Engineer: The target is a GxxExxY protein from a Planctomycetota bacterium, possibly a single domain of it: MRDAFDVGIRIHRELGPGLYESVYEAVFCHEMNKLGYRLERQREVSIEWDGLKFEKAFRLDLLIDDCVIIEFKAVSEMHKLFARQILTYLKLTQKRLGAVMNFGMELFKDGFERVANGMPR

The starting design is a 63-residue minibinder: MSDEDEESAELQLLQAEIAFLEGLLEFRKSQSREDASEEDREVLKSMLEKAAEAMKEAEEKLQ

The predicted pose of the binder on its target:
Amino acid sequence: MRDAFDVGIRIHRELGPGLYESVYEAVFCHEMNKLGYRLERQREVSIEWDGLKFEKAFRLDLLIDDCVIIEFKAVSEMHKLFARQILTYLKLTQKRLGAVMNFGMELFKDGFERVANGMPR
Amino acid sequence: MSDEDEESAELQLLQAEIAFLEGLLEFRKSQSREDASEEDREVLKSMLEKAAEAMKEAEEKLQ
Repeated sequence: MRDAFDVGIRIHRELGPGLYESVYEAVFCHEMNKLGYRLERQREVSIEWDGLKFEKAFRLDLLIDDCVIIEFKAVSEMHKLFARQILTYLKLTQKRLGAVMNFGMELFKDGFERVANGMPR
Repeated sequence: MSDEDEESAELQLLQAEIAFLEGLLEFRKSQSREDASEEDREVLKSMLEKAAEAMKEAEEKLQ
């Protein structure tokens, strides 16, 4: 998580707010890959329970090392629903840690929010 | 439609998605808890299917 924050703040400093979300995602993934992290982008999650089936029920923006979920935003305001979205994804995928990464804020730290599902390791 | 109404509509869609996903979590919990009745699970299943369709239709109208 520290490396994700450090990469994010550098990208925000260099590019500034106002670009499409996909631009920030691509640059972030490039930088994290250079650091040796394993990345799975745009992972679709299907649900199949007792005759209830939703293929592609939701989609993760980024999964790092099969452990950490990152959801990218590029908007001028944080909203508490962003963290709630990640928490729900964490519970459904049985992952423990994620973050909202919003590059649209004036200060990057105000757009970065860690979300935990239980005790972090 | 005002700027606030457009932002509100996007947040309402996100809220609906979260409610749907939280309903999936409740259904999963009822599936692993043997004290849940099959009748209660069928009601929840029907509600989830309707919520998914409504969410999809709303998403298409916003585009």

Where do they meet?

Analyst: All the structures and binding outcomes here are computed, not measured. The binder's first helix runs along the target's helical residues L81, F82, R84, Q85, T88, Y89, K91 and L92, and across its strand residues I47, W49, L52, F54 and F58. Target loops around D50 and from A74 to H79 border the site. The binder's second helix lies by target L52 and F54.

Engineer: Explain what E22K/L24M/F27W/K45R does to the binding of the starting design.

Analyst: It is predicted to impair binding severely, so the starting design remains the current lead. Binder E22 forms a salt bridge with target R84, L24 and F27 rest on the strand surface around target W49, and K45 grazes target G51 and L52. The variant has no reliable placement. Lysine at 22 could turn attraction to R84 into repulsion, but the other swaps may contribute too.

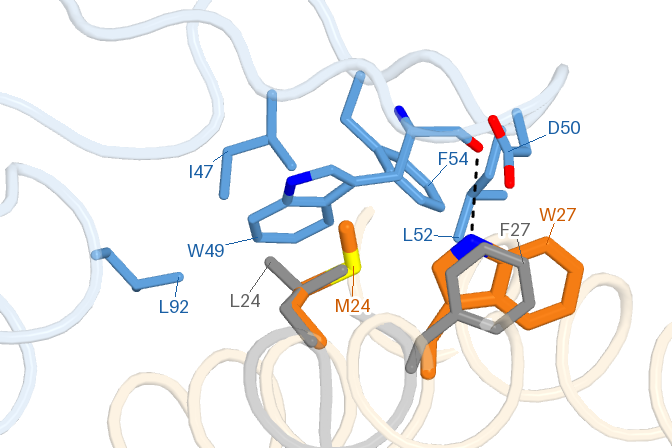
L24M and F27W near target I47, W49, L52 and F54, with old side chains in gray, new ones in orange and target residues in blue. Only one of the repeated predictions is pictured each time, with dashes for its possible hydrogen bonds; the text follows the consensus of the predictions, so the two can differ.

Engineer: Tell me whether L14V/F27Y/Q31L/R41K improves affinity.

Analyst: Yes, predicted affinity improves, and this becomes the current lead. Binder V14 keeps leucine's contacts with target L81, F82 and Q85. Y27 still lies against target W49 and L52 and adds a hydrogen bond to the backbone of target D50. L31 settles on W49, which glutamine only brushed, while K41 makes no lasting contact. Elsewhere, binder E7 gains hydrogen bonds to target S76, binder E10 approaches the like-charged target E21, and binder A52 eases off target F54. No single swap can take the credit.

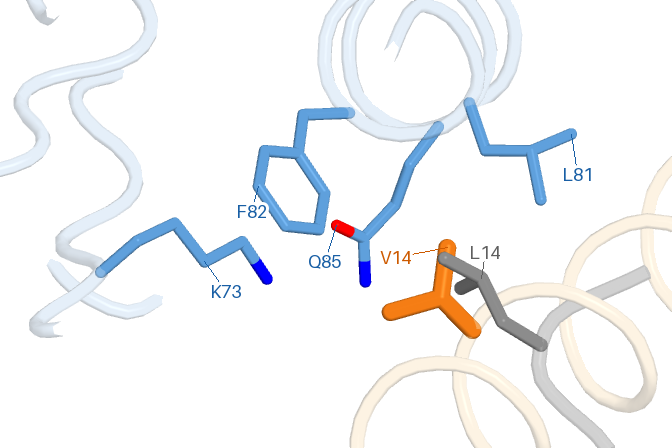
L14V beside target L81, F82 and Q85.

Engineer: Does L11N make it a weaker binder?

Analyst: Yes, it is modelled as weaker, so the swap is dropped. Binder L11 nestles against target H79 and L81, whereas asparagine only skims them and F82. A small polar amide probably covers this largely nonpolar patch less well.

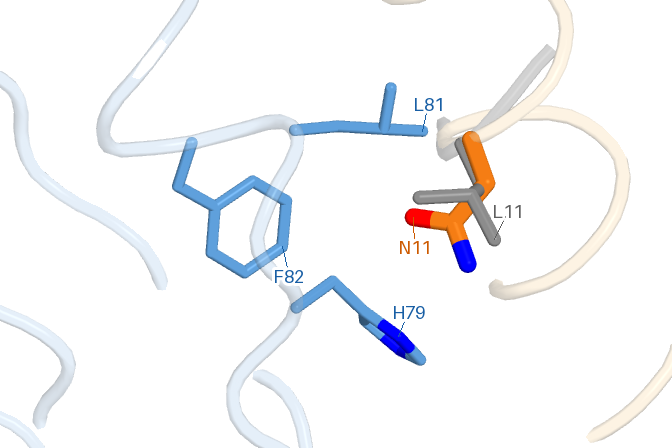
L11N beside target H79, L81 and F82.

Engineer: How does E7V/Y27E change affinity?

Analyst: It probably lowers it a great deal, going by the prediction, and the current lead stays. Binder E7 lies on target V75 and hydrogen-bonds to S76, which valine's side chain cannot do. Glutamate at 27 removes the ring covering target W49 and L52 and brings negative charge near target D50. Either could explain why the modelled complex becomes uncertain.

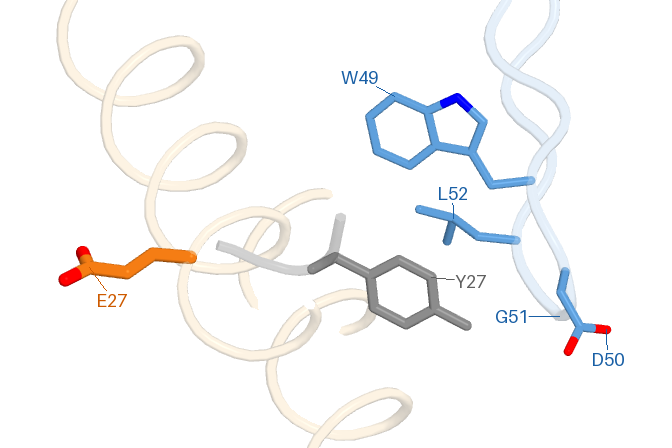
Y27E laid onto the earlier design's pose, near target W49, D50 and L52.

Engineer: Should L31M go into the affinity-maturation round?

Analyst: It is optional, since predicted binding seems unaffected, and the current lead keeps leucine. Both side chains at binder position 31 rest on target W49. Its broad ring apparently accepts either flexible, nonpolar partner.

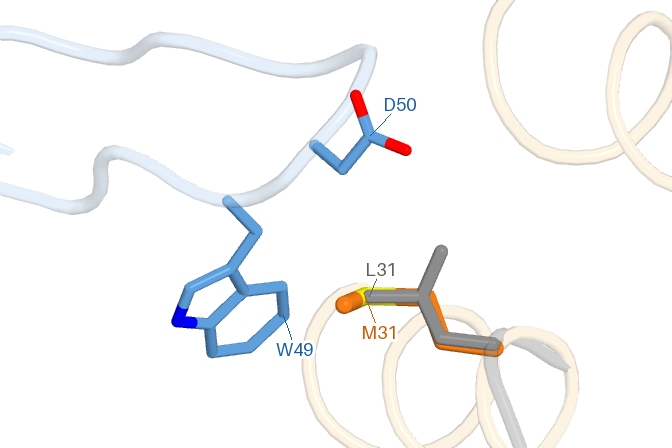
L31M beside target W49 and D50.

Engineer: True or false: compared with the current lead, L11I/F20Y changes binding very little.

Analyst: True in the prediction, and neither swap is kept. Binder I11 holds on to target H79 and trades L81 for F82. Binder Y20 stays on target A57 and hydrogen-bonds to its backbone, but gives up phenylalanine's contact with target F54. Binder L48 also leaves F54, while L24 reaches target F58 and L31 reaches target D50. Gains and losses may cancel.

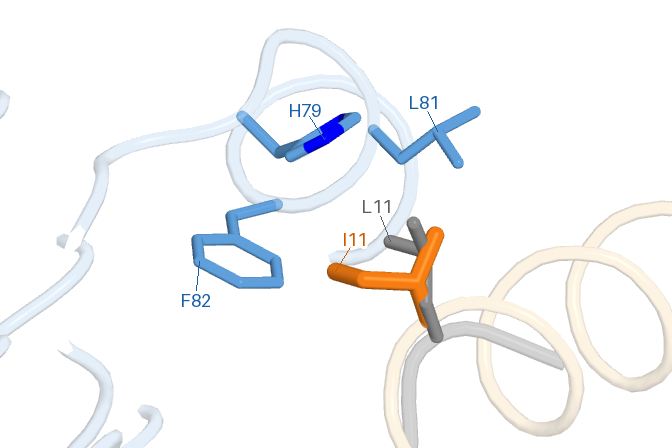
L11I beside target H79, L81 and F82.

Engineer: Explain what E17D/I18Q does to binding.

Analyst: It is expected to impair binding badly, and the design is set aside. Binder E17 hydrogen-bonds to target Q85 and Y89, and I18 fits against target L81, R84 and Q85. Aspartate may be too short to reach those partners, and glutamine puts a polar group on a packing surface. The variant cannot be placed with confidence, so both explanations are inferences.

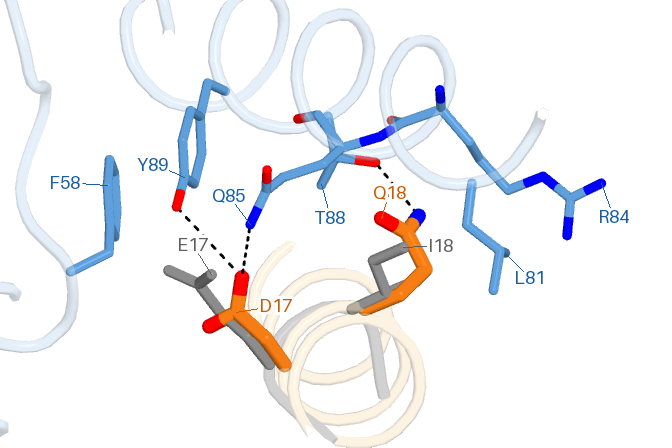
E17D and I18Q near target L81, R84, Q85 and Y89.

Engineer: Tell me whether E17F/L31Y improves affinity.

Analyst: No, computed affinity drops sharply, and the current lead is unchanged. Phenylalanine cannot make binder E17's hydrogen bonds to target Q85 and Y89, while tyrosine puts a larger, stiffer group where L31 meets target W49. No dependable arrangement emerges. Both designs that replace E17 fare poorly, which suggests it matters, though each carries another swap.

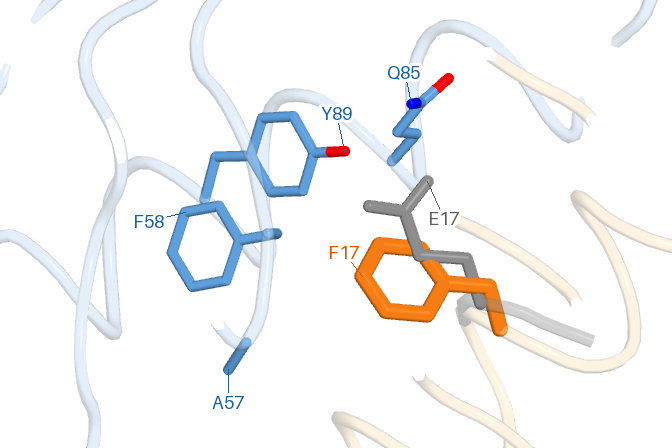
E17F near target F58, Q85 and Y89.

Engineer: Does E10H/R28L weaken the binder?

Analyst: Yes, it is predicted to be far weaker, and it is not carried forward. Histidine removes binder E10's negative charge near target E21, which ought to be harmless or helpful. Binder R28, though, lies along target W49 and hydrogen-bonds to the backbone of target K91, a bond leucine cannot supply. That makes R28L the likelier cause, but the variant's position is too uncertain to tell.

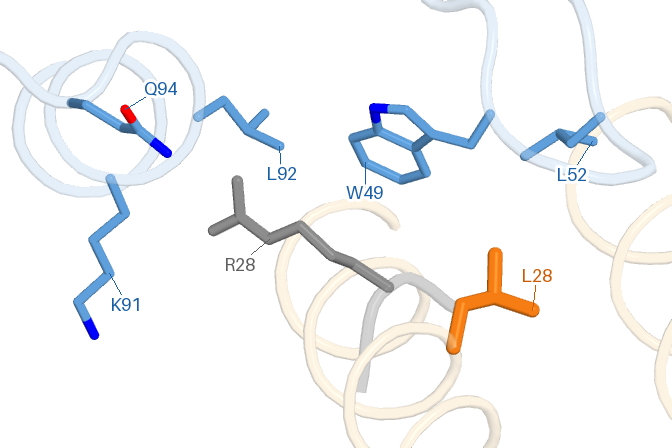
R28L laid onto the earlier design's pose, near target W49, K91 and L92.

Engineer: How does Y27W change affinity?

Analyst: It probably lowers it, as modelled, so tyrosine stays. Binder W27 still contacts target W49 and L52 but lacks the hydrogen bond to target D50. Binder L24 also loses target L92 and binder L48 loses target L52, although binder A52 regains target F54. The larger ring may unsettle the neighbouring packing.

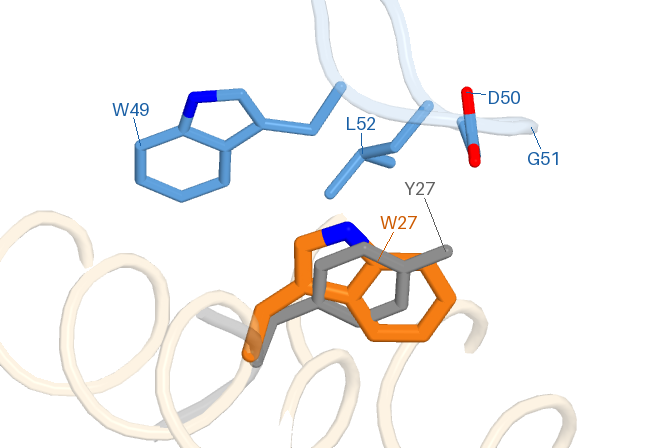
Y27W beside target W49, D50 and L52.

Engineer: Should E7M/L24I/K45E/L48Y go into the next design?

Analyst: No, it seems to undermine predicted binding heavily. In the current lead, binder E7 hydrogen-bonds to target S76 and K45 to the backbone of target G51. L24 sits among target I47, W49, F54 and L92, and L48 covers target L52 and F54. The swaps alter both polar anchors and reshape both leucines, and the model finds no convincing fit. Their effects cannot be separated.

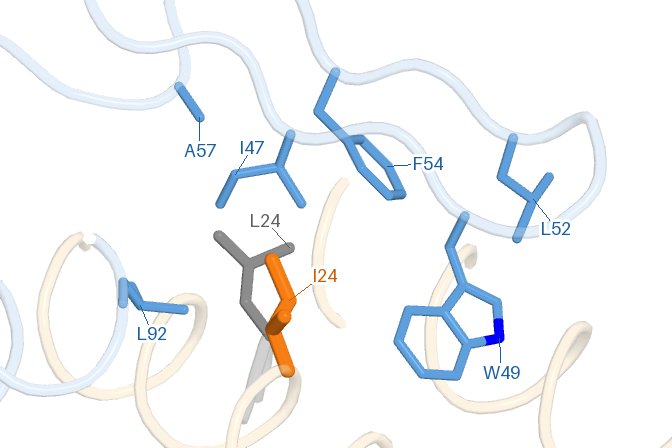
L24I among target I47, W49, F54 and L92.

Engineer: True or false: V14L/F20K changes binding very little.

Analyst: False. Computed binding deteriorates greatly, and the current lead stands. The variant has no trustworthy placement. Leucine at binder position 14 already fits target L81, F82 and Q85 in the starting design, so suspicion falls more on F20K, which replaces a ring lying on target F54 and A57 with a charged chain. Neither swap is isolated, however.

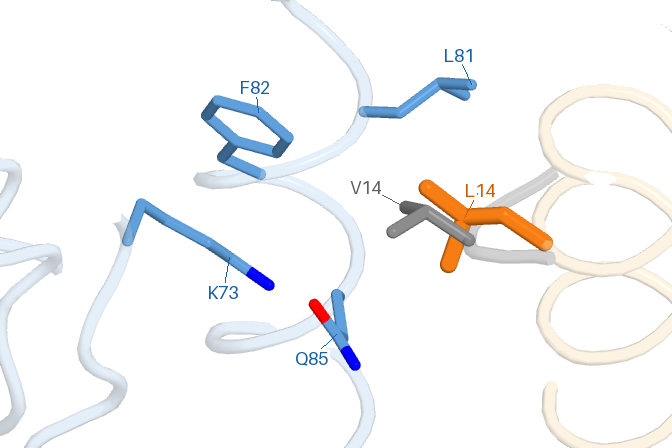
V14L beside target L81, F82 and Q85.

Engineer: Explain what L24T/L25E does to binding.

Analyst: It impairs binding in the model, and both leucines stay. Binder T24 keeps target I47 and W49 but no longer reaches F54 or L92. Binder E25 keeps L92 but loses target T88 and K91, forming no salt bridge with that lysine. Binder Y27 also comes off W49 and R28 loses its bond to K91, though A52 touches F54 again. Polar replacements probably leave this nonpolar stretch poorly filled.

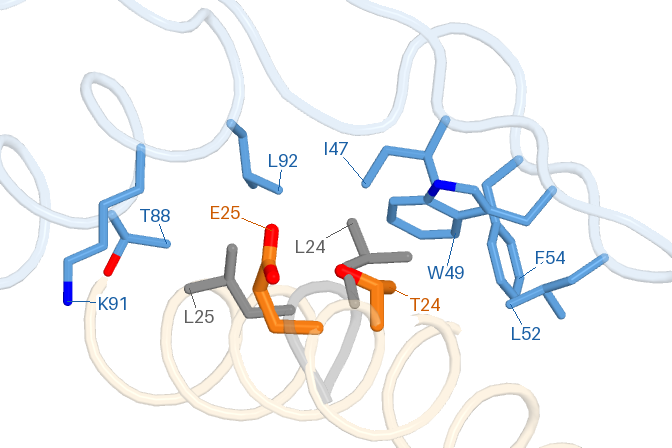
L24T and L25E near target I47, W49, F54, T88, K91 and L92.

Engineer: Tell me whether E10V/M55K improves affinity.

Analyst: Yes, affinity is predicted to improve, making this the current lead. Valine removes binder E10's charge from beside target E21 and rests against target V75. Binder K55 hydrogen-bonds to the backbone of target A57, which methionine barely reached. Relieved repulsion, new packing and the new bond could each contribute.

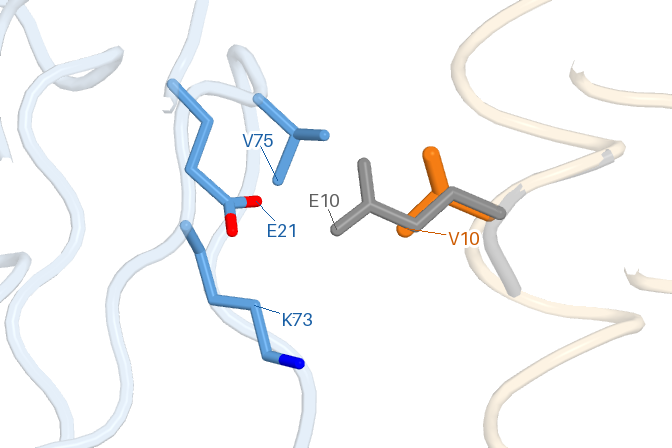
E10V near target E21, K73 and V75.

Engineer: Does I18V/A52F make it a weaker binder?

Analyst: No, a stronger one by prediction, and it takes over as the current lead. Binder V18 keeps isoleucine's contacts with target L81, R84 and Q85. Binder F52 lies against target F54, which alanine hardly touched, and binder E49 joins it there, while L48 leaves target L52. Added aromatic packing is a plausible reason, though the swaps arrive together.

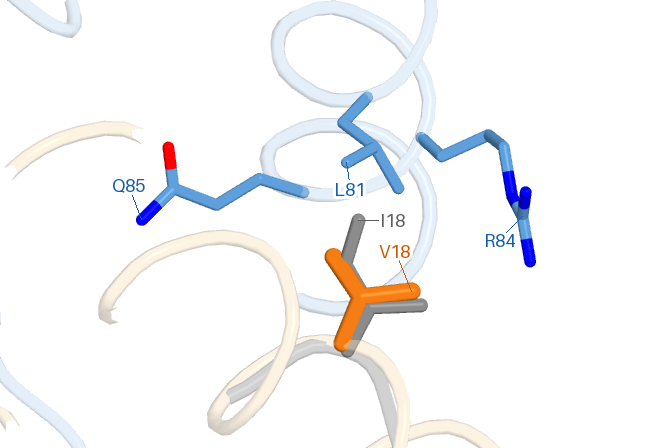
I18V beside target L81, R84 and Q85.

Engineer: How does L11V/K45A change affinity?

Analyst: The model suggests it stays about the same, so the current lead is retained. Binder V11 meets target H79 as leucine does. Binder A45 loses lysine's hydrogen bond to target G51 and most of its contact with target L52, and Y27's bond to target D50 disappears too. Those bonds at the edge of the site appear dispensable here.

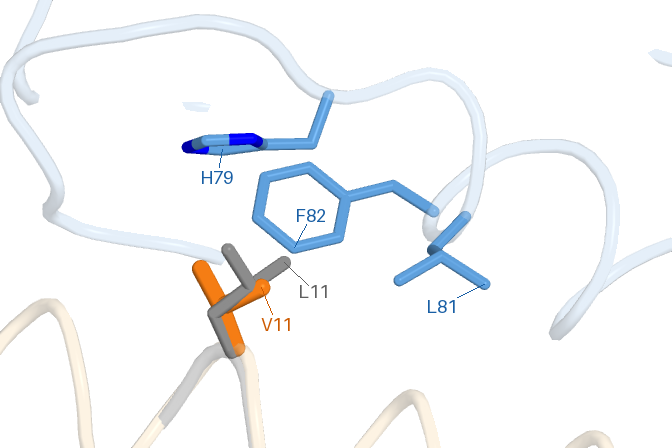
L11V beside target H79, L81 and F82.

Engineer: Should E6R go into the binder?

Analyst: Yes, it seems to boost predicted binding, and it joins the current lead. Binder E6 has no stable contact, whereas arginine hydrogen-bonds to the backbone of target A74. Its long side chain can donate a hydrogen bond to a carbonyl, which glutamate cannot. Binder L31 also regains target W49, so the benefit may not be entirely local.

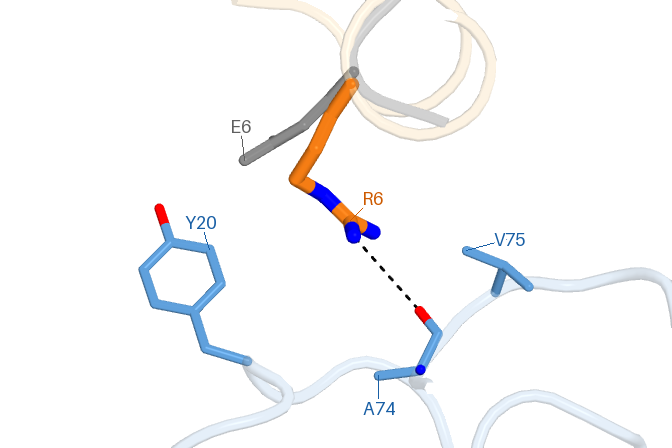
E6R near target Y20, A74 and V75.

Engineer: Which design is best overall?

Analyst: The one carrying E6R/E10V/L14V/I18V/F27Y/Q31L/R41K/A52F/M55K. It is predicted to bind far better than the start, with a confidently modelled interface. Its sequence is: MSDEDRESAVLQLVQAEVAFLEGLLEYRKSLSREDASEEDKEVLKSMLEKAFEAKKEAEEKLQ

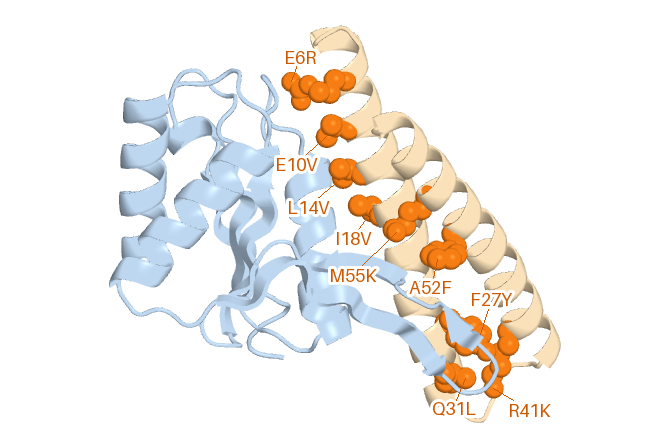
The whole final complex, with the target in pale blue, the binder in pale orange and the side chains that differ from the start as orange spheres.

Engineer: What does this target want from a binder?

Analyst: The predictions favor a continuous nonpolar face on the first helix. That means leucine, isoleucine or valine at binder position 11 against target H79, valines at 14 and 18 against target L81, and leucines at 21, 24 and 25 around target L92, though L21 is never varied. The target's strands suit binder F20 and F52 on F54, with Y27 and either leucine or methionine at 31 on W49.

Around that face, the best design pairs binder E17 with target Q85 and Y89, E22 with target R84, and E7 with target S76, and lays R28 along W49. At the margins, binder R6 and K55 reach the target's backbone, and V10 covers target V75 without placing an acid near target E21.

The predictions argue most directly against asparagine at binder position 11 and tryptophan at 27. From combined swaps, and so less certainly, they also disfavor polar or charged replacements at 18, 20, 24, 25 and 27, reversing the charge at 22, and giving up E7, E17 or R28.